# Side-chain changes in a minibinder against an EthD domain-containing protein

## The starting design

The starting design was a helical minibinder of 67 residues, modelled against an EthD domain-containing protein from Myxococcia. All structures and binding outcomes described here were computed, not measured.

Target: MRRSPVGAKESCMIKFVQCIRRKPGLSKQEFREHWVAYGEQVKALAEASDAIRSVLSLALAVEQNLEIMQARGTKAPYDGMAELWWERGNDVVAFLESGSGDKIIDDLRRAQEAFMDLPNCTFFFASEEE

Starting binder: GVSPEELADWRRRLEARLGVPLDDSADTPEGVLAYAALHMFSRSRANAARVIADPEMRARRAELRRQ

The predicted pose of the binder on its target:
């Protein structure tokens, strides 16, 4: 039942969230293929920048996602969500200065432009509430 | 925590990497991290620098800090 000490340090963490809609014309299967590959790139960033964790979530293919939208008048559901956590004390600049930093960032940028409908995505920083 | 000396070092290094000065948002560890992530998730380093230096965006950030 007990969580790791990581959970006990929630007030010392910052989360970066990516809510993603796929480009028009991509099938759900094509999106899933991009999503799996993107997950490896996010994991590479997380490892190289000493992030606490990274999580990618794929929207379930259930009719209820659209039914919730219709019932509450919300925007269409996203296709996926990526979350990345760093500690406040993390020297992320060291990653930017590293020999591998530029390539990891460039690979992420290329992937995002390949499958994301960026004007209809939203990226933001968050803190978790107690 | 992060000491003031560590934070100043992080800010200086990030400014050097981006080629632009950072505003008072970089006076906290989360602010420095946010600017670093802006660079990582922007179209390019040059684009991130342009957004950071944009006077309208700087004013908007200053307004949000007062809230």
């Amino acid at each position: 039942m007990r969580r790791s000490p990581v959970g006990a340090k929630e007030s010392c963490m910052i989360k970066f969230v990516q809510c993603i809609r796929r480009k028009p014309g991509l099938s759900k299967q094509e999106f899933r293929e991009h999503w799996v590959a993107y997950g490896e790139q996010v994991k590479a960033l997380a490892e190289a920048s000493d992030a606490i964790r990274s999580v990618l979530s794929l929207a379930l293919a259930v009719e209820q996602n659209l039914e919730i939208m219709q019932a509450r008048g919300t925007k269409a559901p996203y296709d996926g969500m990526a979350e990345l956590w760093w500690e406040r004390g993390n020297d992320v600049v060291a990653f930017l200065e590293s020999g591998s930093g530029d390539k990891i960032i460039d690979d992420l940028r290329r992937a995002q432009e390949a499958f994301m409908d960026l004007p209809n995505c939203t990226f933001f920083f968050a803190s978790e509430e107690e | 925590g992060v000491s003031p000396e560590e934070l100043a070092d992080w800010r200086r290094r990030l400014e050097a990497r981006l080629g632009v000065p950072l505003d008072d948002s970089a006076d906290t560890p989360e602010g420095v991290l946010a600017y670093a992530a802006l660079h990582m998730f922007s179209r390019s380093r040059a684009n991130a620098a342009r957004v950071i230096a944009d006077p309208e965006m700087r004013a908007r950030r200053a307004e949000l800090r007062r809230q």

The binder's second helix laid Leu33, Ala34, Ala36, Ala37, Met40 and Phe41 against a hydrophobic surface formed by the target's strands and helices. On the first helix, Trp10 covered the target loop from Gly89 to Asp91, while Arg13 paired with target Asp91 and Glu97, and Arg17 with target Asp102. Binder His39 and Ser42 hydrogen-bonded to target Arg109.

## Round 1: E30K/L33D/M40S

E30K/L33D/M40S was predicted to bind far more weakly than the starting design, and gave no reliable pose. Binder Glu30 had formed a salt bridge with target Arg88, Leu33 had rested on target Ile14, Trp86 and Val92, and Met40 on target Trp86, Phe95, Leu96 and Ile105. Charge repulsion, a buried carboxylate and lost hydrophobic bulk could each have contributed.

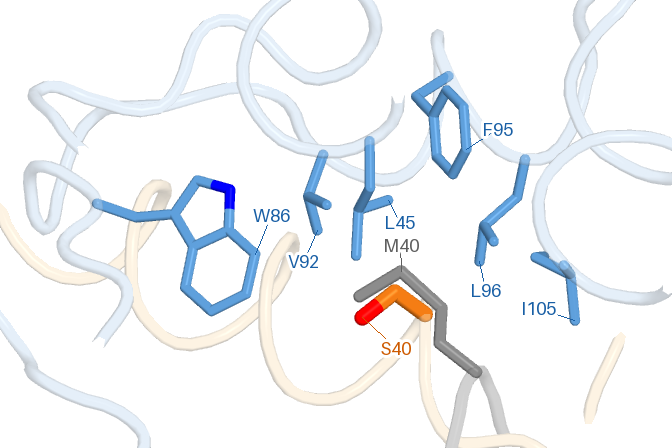
M40S, laid onto the earlier pose near target Trp86, Phe95, Leu96 and Ile105, with the old side chain gray, the new one orange and target residues blue. Only one of the repeated predictions is pictured each time, with dashes for its possible hydrogen bonds; the discussion ignores those that don't recur across predictions.

## Round 2: P29G/A34Q/S44E

With P29G/A34Q/S44E, predicted affinity was much lower and the binder could not be placed with confidence. Its Pro29 had touched target Arg88, Ala34 had met target Phe125, and Ser44 had only grazed target Arg109. Glutamine may have been too large and polar beside the aromatic ring, and glycine may have loosened the second helix, but the effects were not separated.

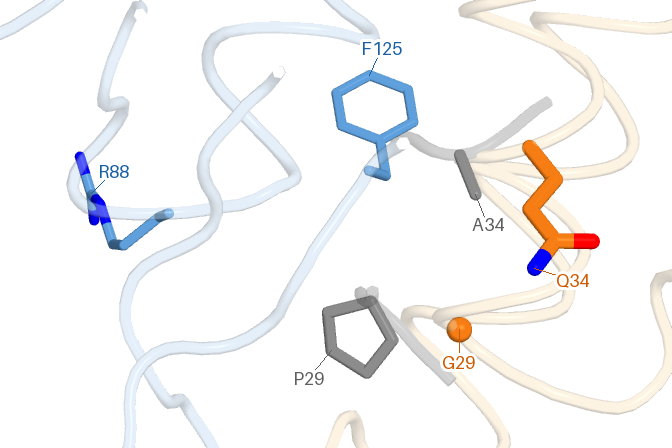
A34Q and P29G with target Arg88 and Phe125.

## Round 3: A36M/R43L/R45Y

A36M/R43L/R45Y proved far inferior by the score, again without a dependable pose. Binder Ala36 had sat against target Val92, where methionine may have lacked room. The other changes removed Arg43, which scarcely reached the target, and Arg45, which had paired with target Asp102. No single cause could be assigned.

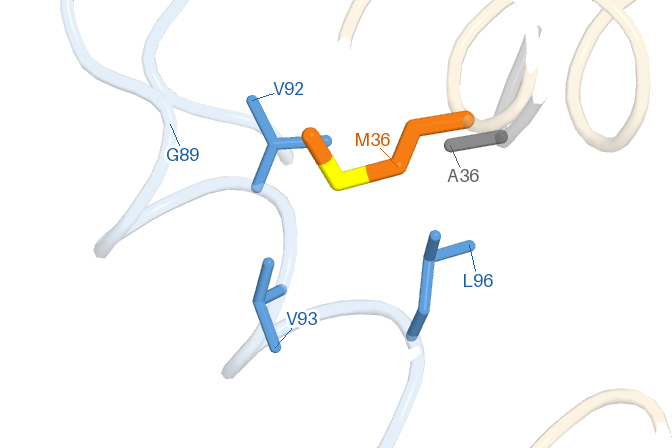
A36M among target Gly89, Val92, Val93 and Leu96.

## Round 4: A37W/F41I/S44W

A37W/F41I/S44W was predicted to weaken binding greatly and left the pose uncertain. Binder Ala37 had contacted target Phe125, Phe41 had lain against target Phe16 and Leu45, and Ser44 was peripheral. Tryptophan at 37 may have overfilled the interface, while isoleucine lacked the reach of the ring it replaced.

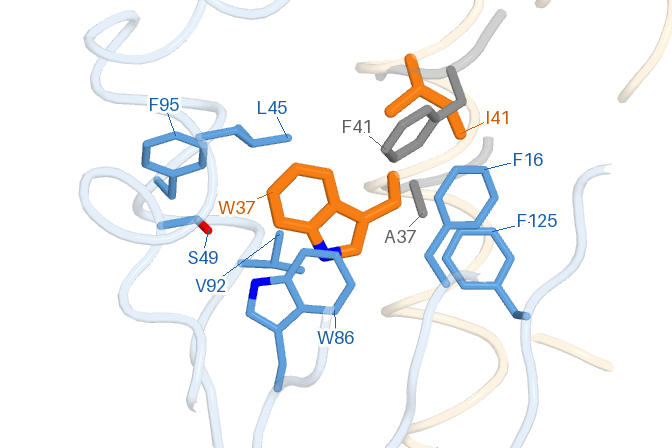
F41I and A37W near target Phe16, Leu45, Trp86 and Phe125.

## Round 5: R45P

R45P was predicted to bind more tightly and became the best design so far. At the start of the binder's third helix, a salt bridge to target Asp102 gave way to proline packing against target Arg109. Binder Ser42 gained a side-chain hydrogen bond to that arginine, and Leu14 and Arg17 settled against target Val93 and Leu96 respectively. Binder His39 lost its side-chain bond to Arg109 and its contact with Leu96. Proline suits the beginning of a helix and may have steadied the preceding loop.

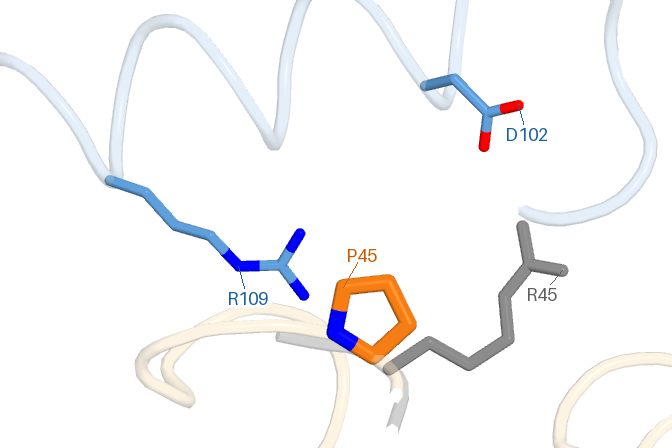
R45P with target Asp102 and Arg109.

## Round 6: R43K

R43K left predicted affinity essentially unchanged and was not kept. In this binder loop, lysine, like arginine, only brushed target Arg109 and Glu113, so there was probably little to gain or lose by exchanging one positive side chain for another.

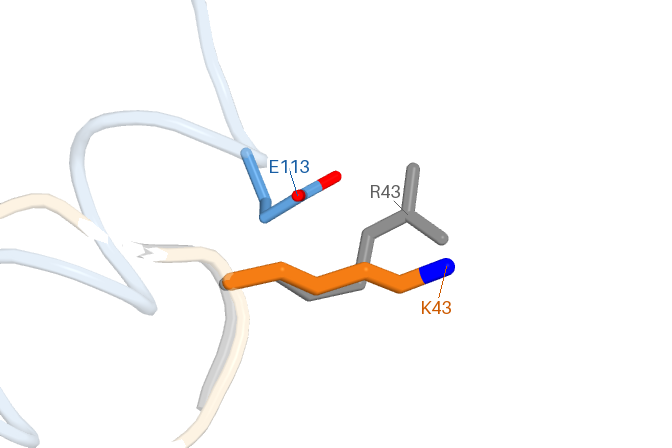
R43K beside target Glu113.

## Round 7: H39Y

H39Y was inferior by the score to the best design so far. The tyrosine, on the binder's second helix, kept the backbone hydrogen bond to target Arg109 and added packing against target Leu96 and Ile105. However, binder Ser42 lost its side-chain bond to Arg109, suggesting that the larger ring disturbed the neighbouring polar contacts.

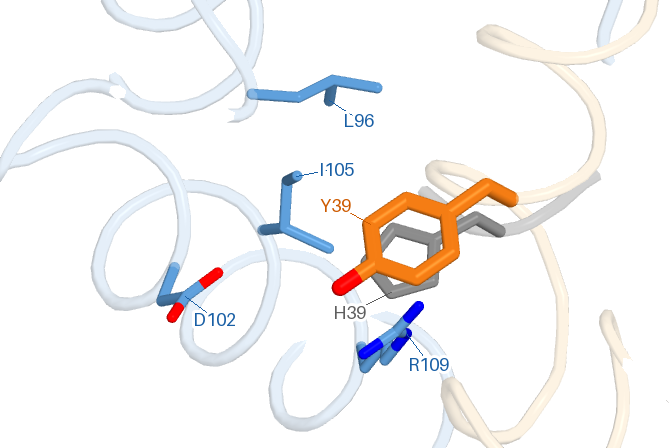
H39Y with target Leu96, Asp102, Ile105 and Arg109.

## Round 8: P29A

P29A was predicted to bind about as tightly as the best design so far and was not adopted. Alanine preserved the contact with target Arg88, so the proline ring appeared dispensable at this end of the binder's second helix.

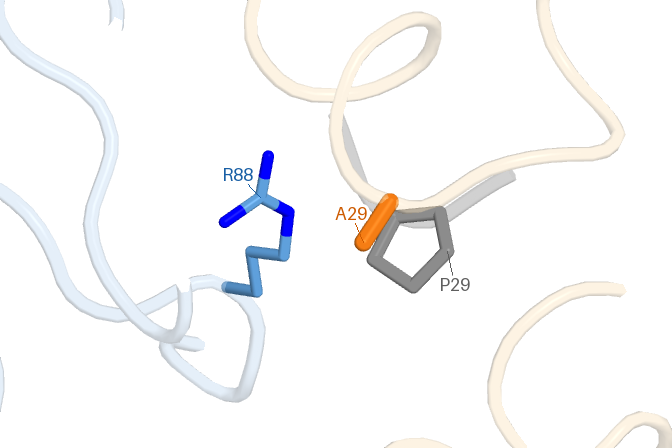
P29A against target Arg88.

## Round 9: P29Q

Predicted affinity was lower with P29Q. The glutamine still packed against target Arg88 and added a hydrogen bond to the backbone of target Gly89, while binder Phe41 lost a contact with target Phe123. Since alanine had been tolerated, the longer polar side chain may have shifted the helix, although the contacts did not settle the cause.

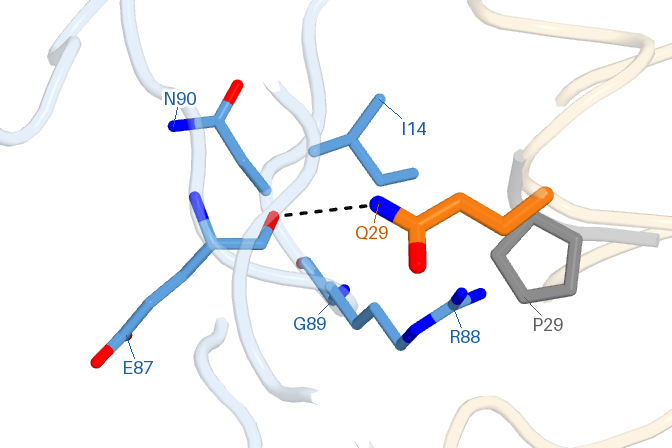
P29Q near target Ile14 and the stretch from Glu87 to Asn90.

## Round 10: Y35F/A37V/A46E

Y35F/A37V/A46E was predicted to strengthen binding and was carried forward, with R45P, as the best design so far. Where binder Ala37 had reached only target Phe125, valine also met target Phe16 and Trp86. Binder Met40 lost contact with Trp86, and Phe41 with target Phe123. Valine plausibly filled a space too small for tryptophan. Binder positions 35 and 46 made no lasting target contact before or after, but could have acted through the fold, so the gain belonged to the three changes together.

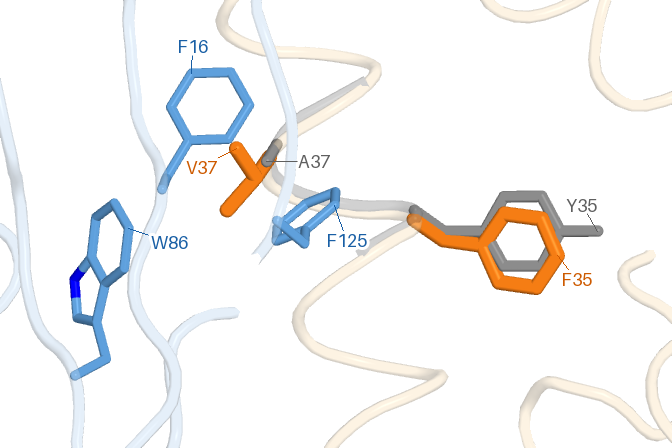
A37V and Y35F with target Phe16, Trp86 and Phe125.

## Round 11: S44T

The S44T variant was predicted to bind more weakly. Threonine, like serine, hardly touched target Arg109. Binder Arg43 gained a salt bridge to target Glu113, but Ser42 lost its side-chain bond to Arg109 and Glu30 its contact with target Ile14. Branching close to the backbone may have altered the binder's loop.

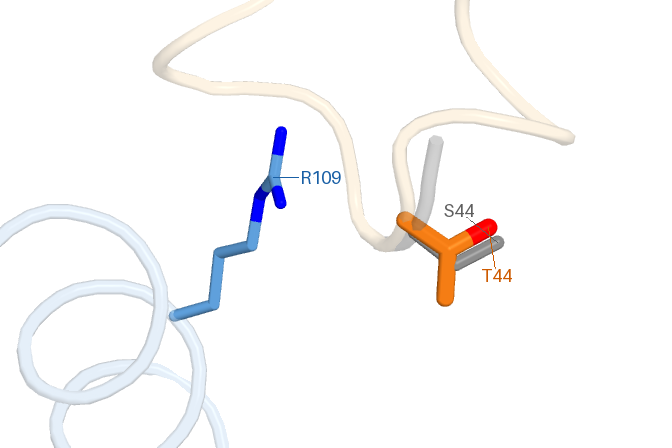
S44T beside target Arg109.

## Round 12: F41L

F41L sharply lowered predicted affinity. The binder's phenylalanine had spanned target Phe16, Gln18 and Leu45, whereas leucine reached only Phe16. Binder His39 and Met40 picked up contacts, but Leu14 left target Val93, and both the Ser42 side-chain bond and the Pro45 packing at target Arg109 disappeared. The broad, flat ring apparently helped to seat the whole binder.

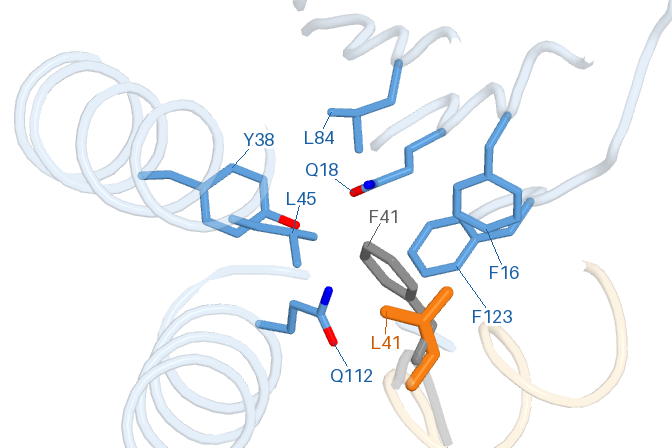
F41L among target Phe16, Gln18, Leu45 and their neighbours.

## Round 13: P45Y

P45Y was predicted to weaken binding. Tyrosine made only glancing contact with target Arg109, against which the binder's proline had packed. New packing of binder Glu30 on target Arg88 and His39 on target Leu96 did not compensate, consistent with a preference for a compact, rigid residue at 45.

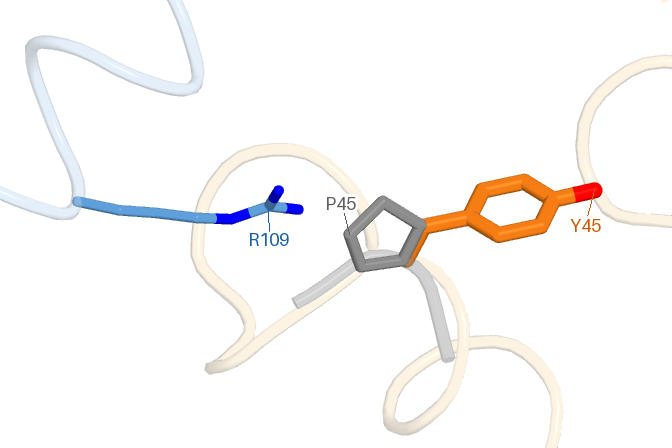
P45Y beside target Arg109.

## Round 14: S44N

By the score, S44N was level with the best design so far, and serine was retained. Asparagine remained at the fringe of target Arg109. Unlike threonine, it is unbranched at the beta carbon, which may explain why the binder's loop accepted it.

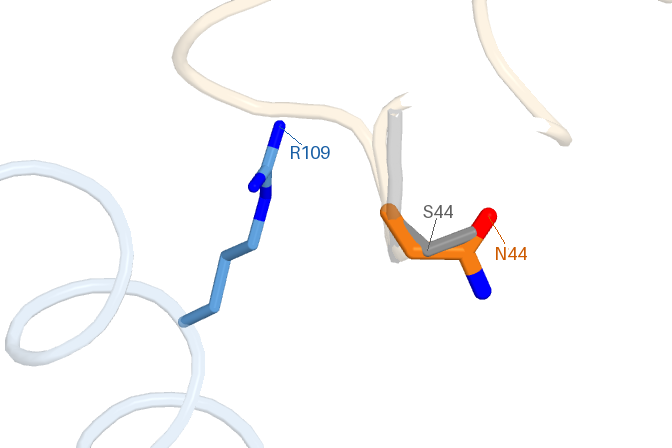
S44N beside target Arg109.

## Round 15: W10F/R17P/S42D

W10F/R17P/S42D was far inferior by the score and yielded no trustworthy pose. Binder Trp10 had covered target Gly89, Asn90 and Asp91, Arg17 had engaged target Leu96 and Asp102, and Ser42 had bonded to target Arg109. Proline probably distorted the first helix as well as removing a salt bridge, though the smaller ring at 10 and the new charge at 42 may have shared the cost.

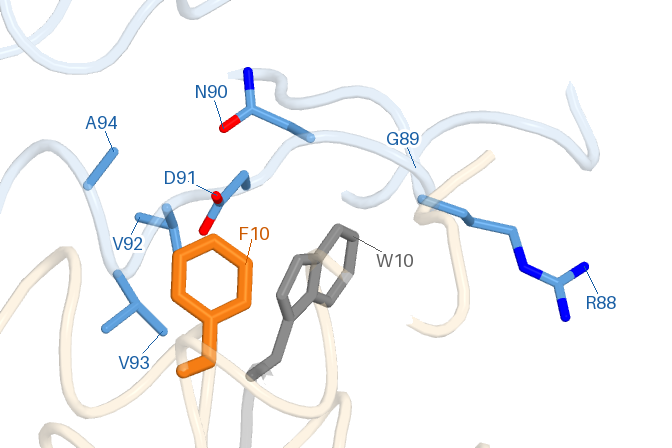
W10F, laid onto the earlier pose along target Arg88 to Ala94.

## Round 16: V32E

V32E was predicted to bind far more weakly, with no well-defined complex. Binder Val32, on the second helix, had only skimmed target Val93, so lost contacts did not explain the result. A charge in this nonpolar setting may have disrupted the binder's own packing.

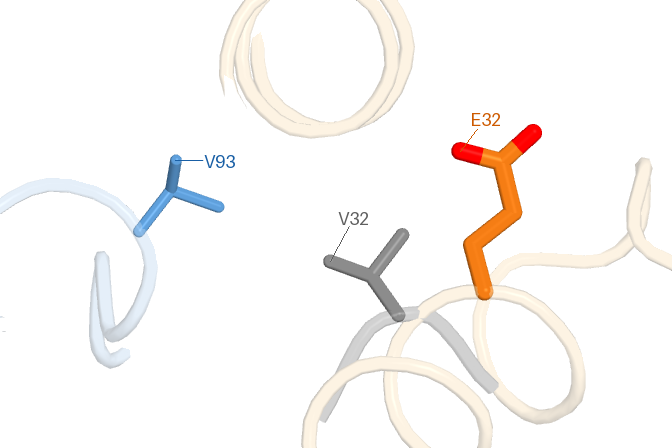
V32E, laid onto the earlier pose near target Val93.

## Round 17: L14K

Predicted affinity fell steeply with L14K, and no convincing pose remained. Binder Leu14, on the first helix, had packed against target Val93. Lysine probably introduced a poorly solvated charge where a hydrophobic side chain had helped join that helix to the interface.

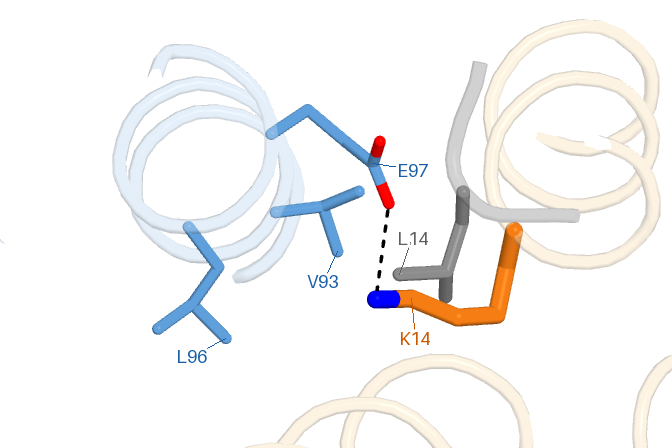
L14K near target Val93, Leu96 and Glu97.

## Round 18: L33Y/F41M/P45K

L33Y/F41M/P45K was predicted to weaken binding greatly. Binder Tyr33 kept leucine's partners, added packing on target Arg88 and Asn90, and bonded to the backbones of target Glu87 and Asn90. Binder Met41 kept target Phe16 but exchanged Gln18 and Leu45 for Leu108, and Lys45 scarcely met target Arg109. Among other shifts, binder Leu14 left target Val93 and Ser42 lost its side-chain bond to Arg109. Earlier single changes at 41 and 45 suggested that those positions contributed, leaving the effect of Tyr33 unknown.

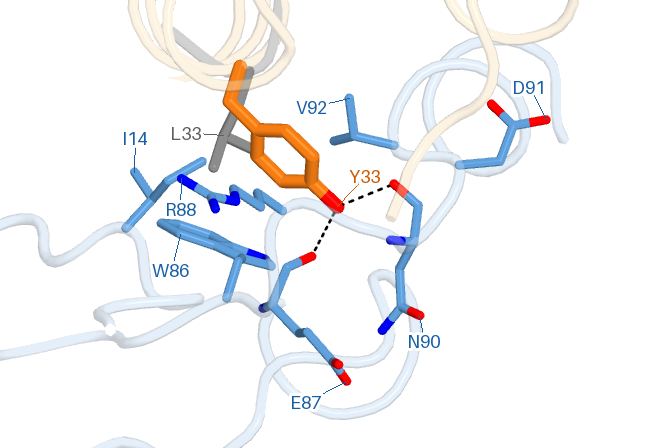
L33Y with target Ile14, Trp86, Glu87, Arg88, Asn90 and Val92.

## The final design

The best design overall carried Y35F/A37V/R45P/A46E. It was predicted to bind far more tightly than the starting design, with a confidently modelled interface.

Final binder: GVSPEELADWRRRLEARLGVPLDDSADTPEGVLAFAVLHMFSRSPENAARVIADPEMRARRAELRRQ

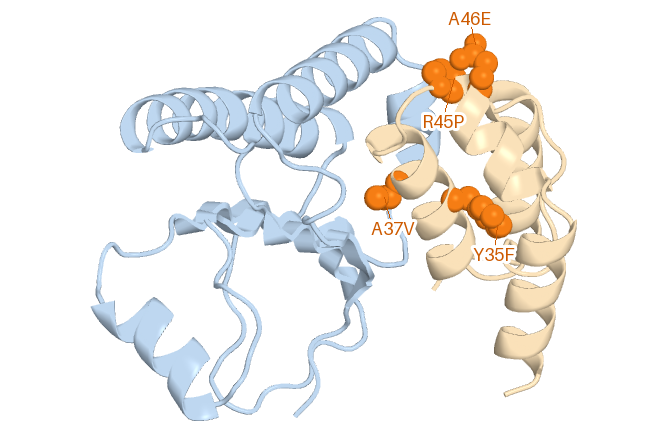
The final complex, with the target pale blue, the binder pale orange and side chains that differ from the start as orange spheres.

## What the target wants from a binder

The predictions favored a closely fitted hydrophobic helix against target Ile14, Phe16, Trp86, Val92, Phe95 and Phe125. On the binder, the clearest preferences were phenylalanine at 41, nonpolar residues at 14 and 32, and proline at 45. Valine at 37, leucine at 33, methionine at 40 and alanine at 34 and 36 completed the favored surface, although these positions were varied only in combination.

Around that core, the best model kept binder Trp10 over the target loop at Gly89 and salt bridges from Arg13, Arg17 and Glu30. The side-chain hydrogen bond from binder Ser42 to target Arg109 appeared with one improvement and vanished in several inferior variants. Binder positions 29, 43 and 44 tolerated alanine, lysine and asparagine respectively.

The predictions argued against charges at binder positions 14 and 32, leucine at 41, tyrosine at 39 or 45, glutamine at 29 and threonine at 44. Added contacts often accompanied lower predicted affinity, so the favored side chains were those that fitted their own site while leaving the rest of the interface well seated.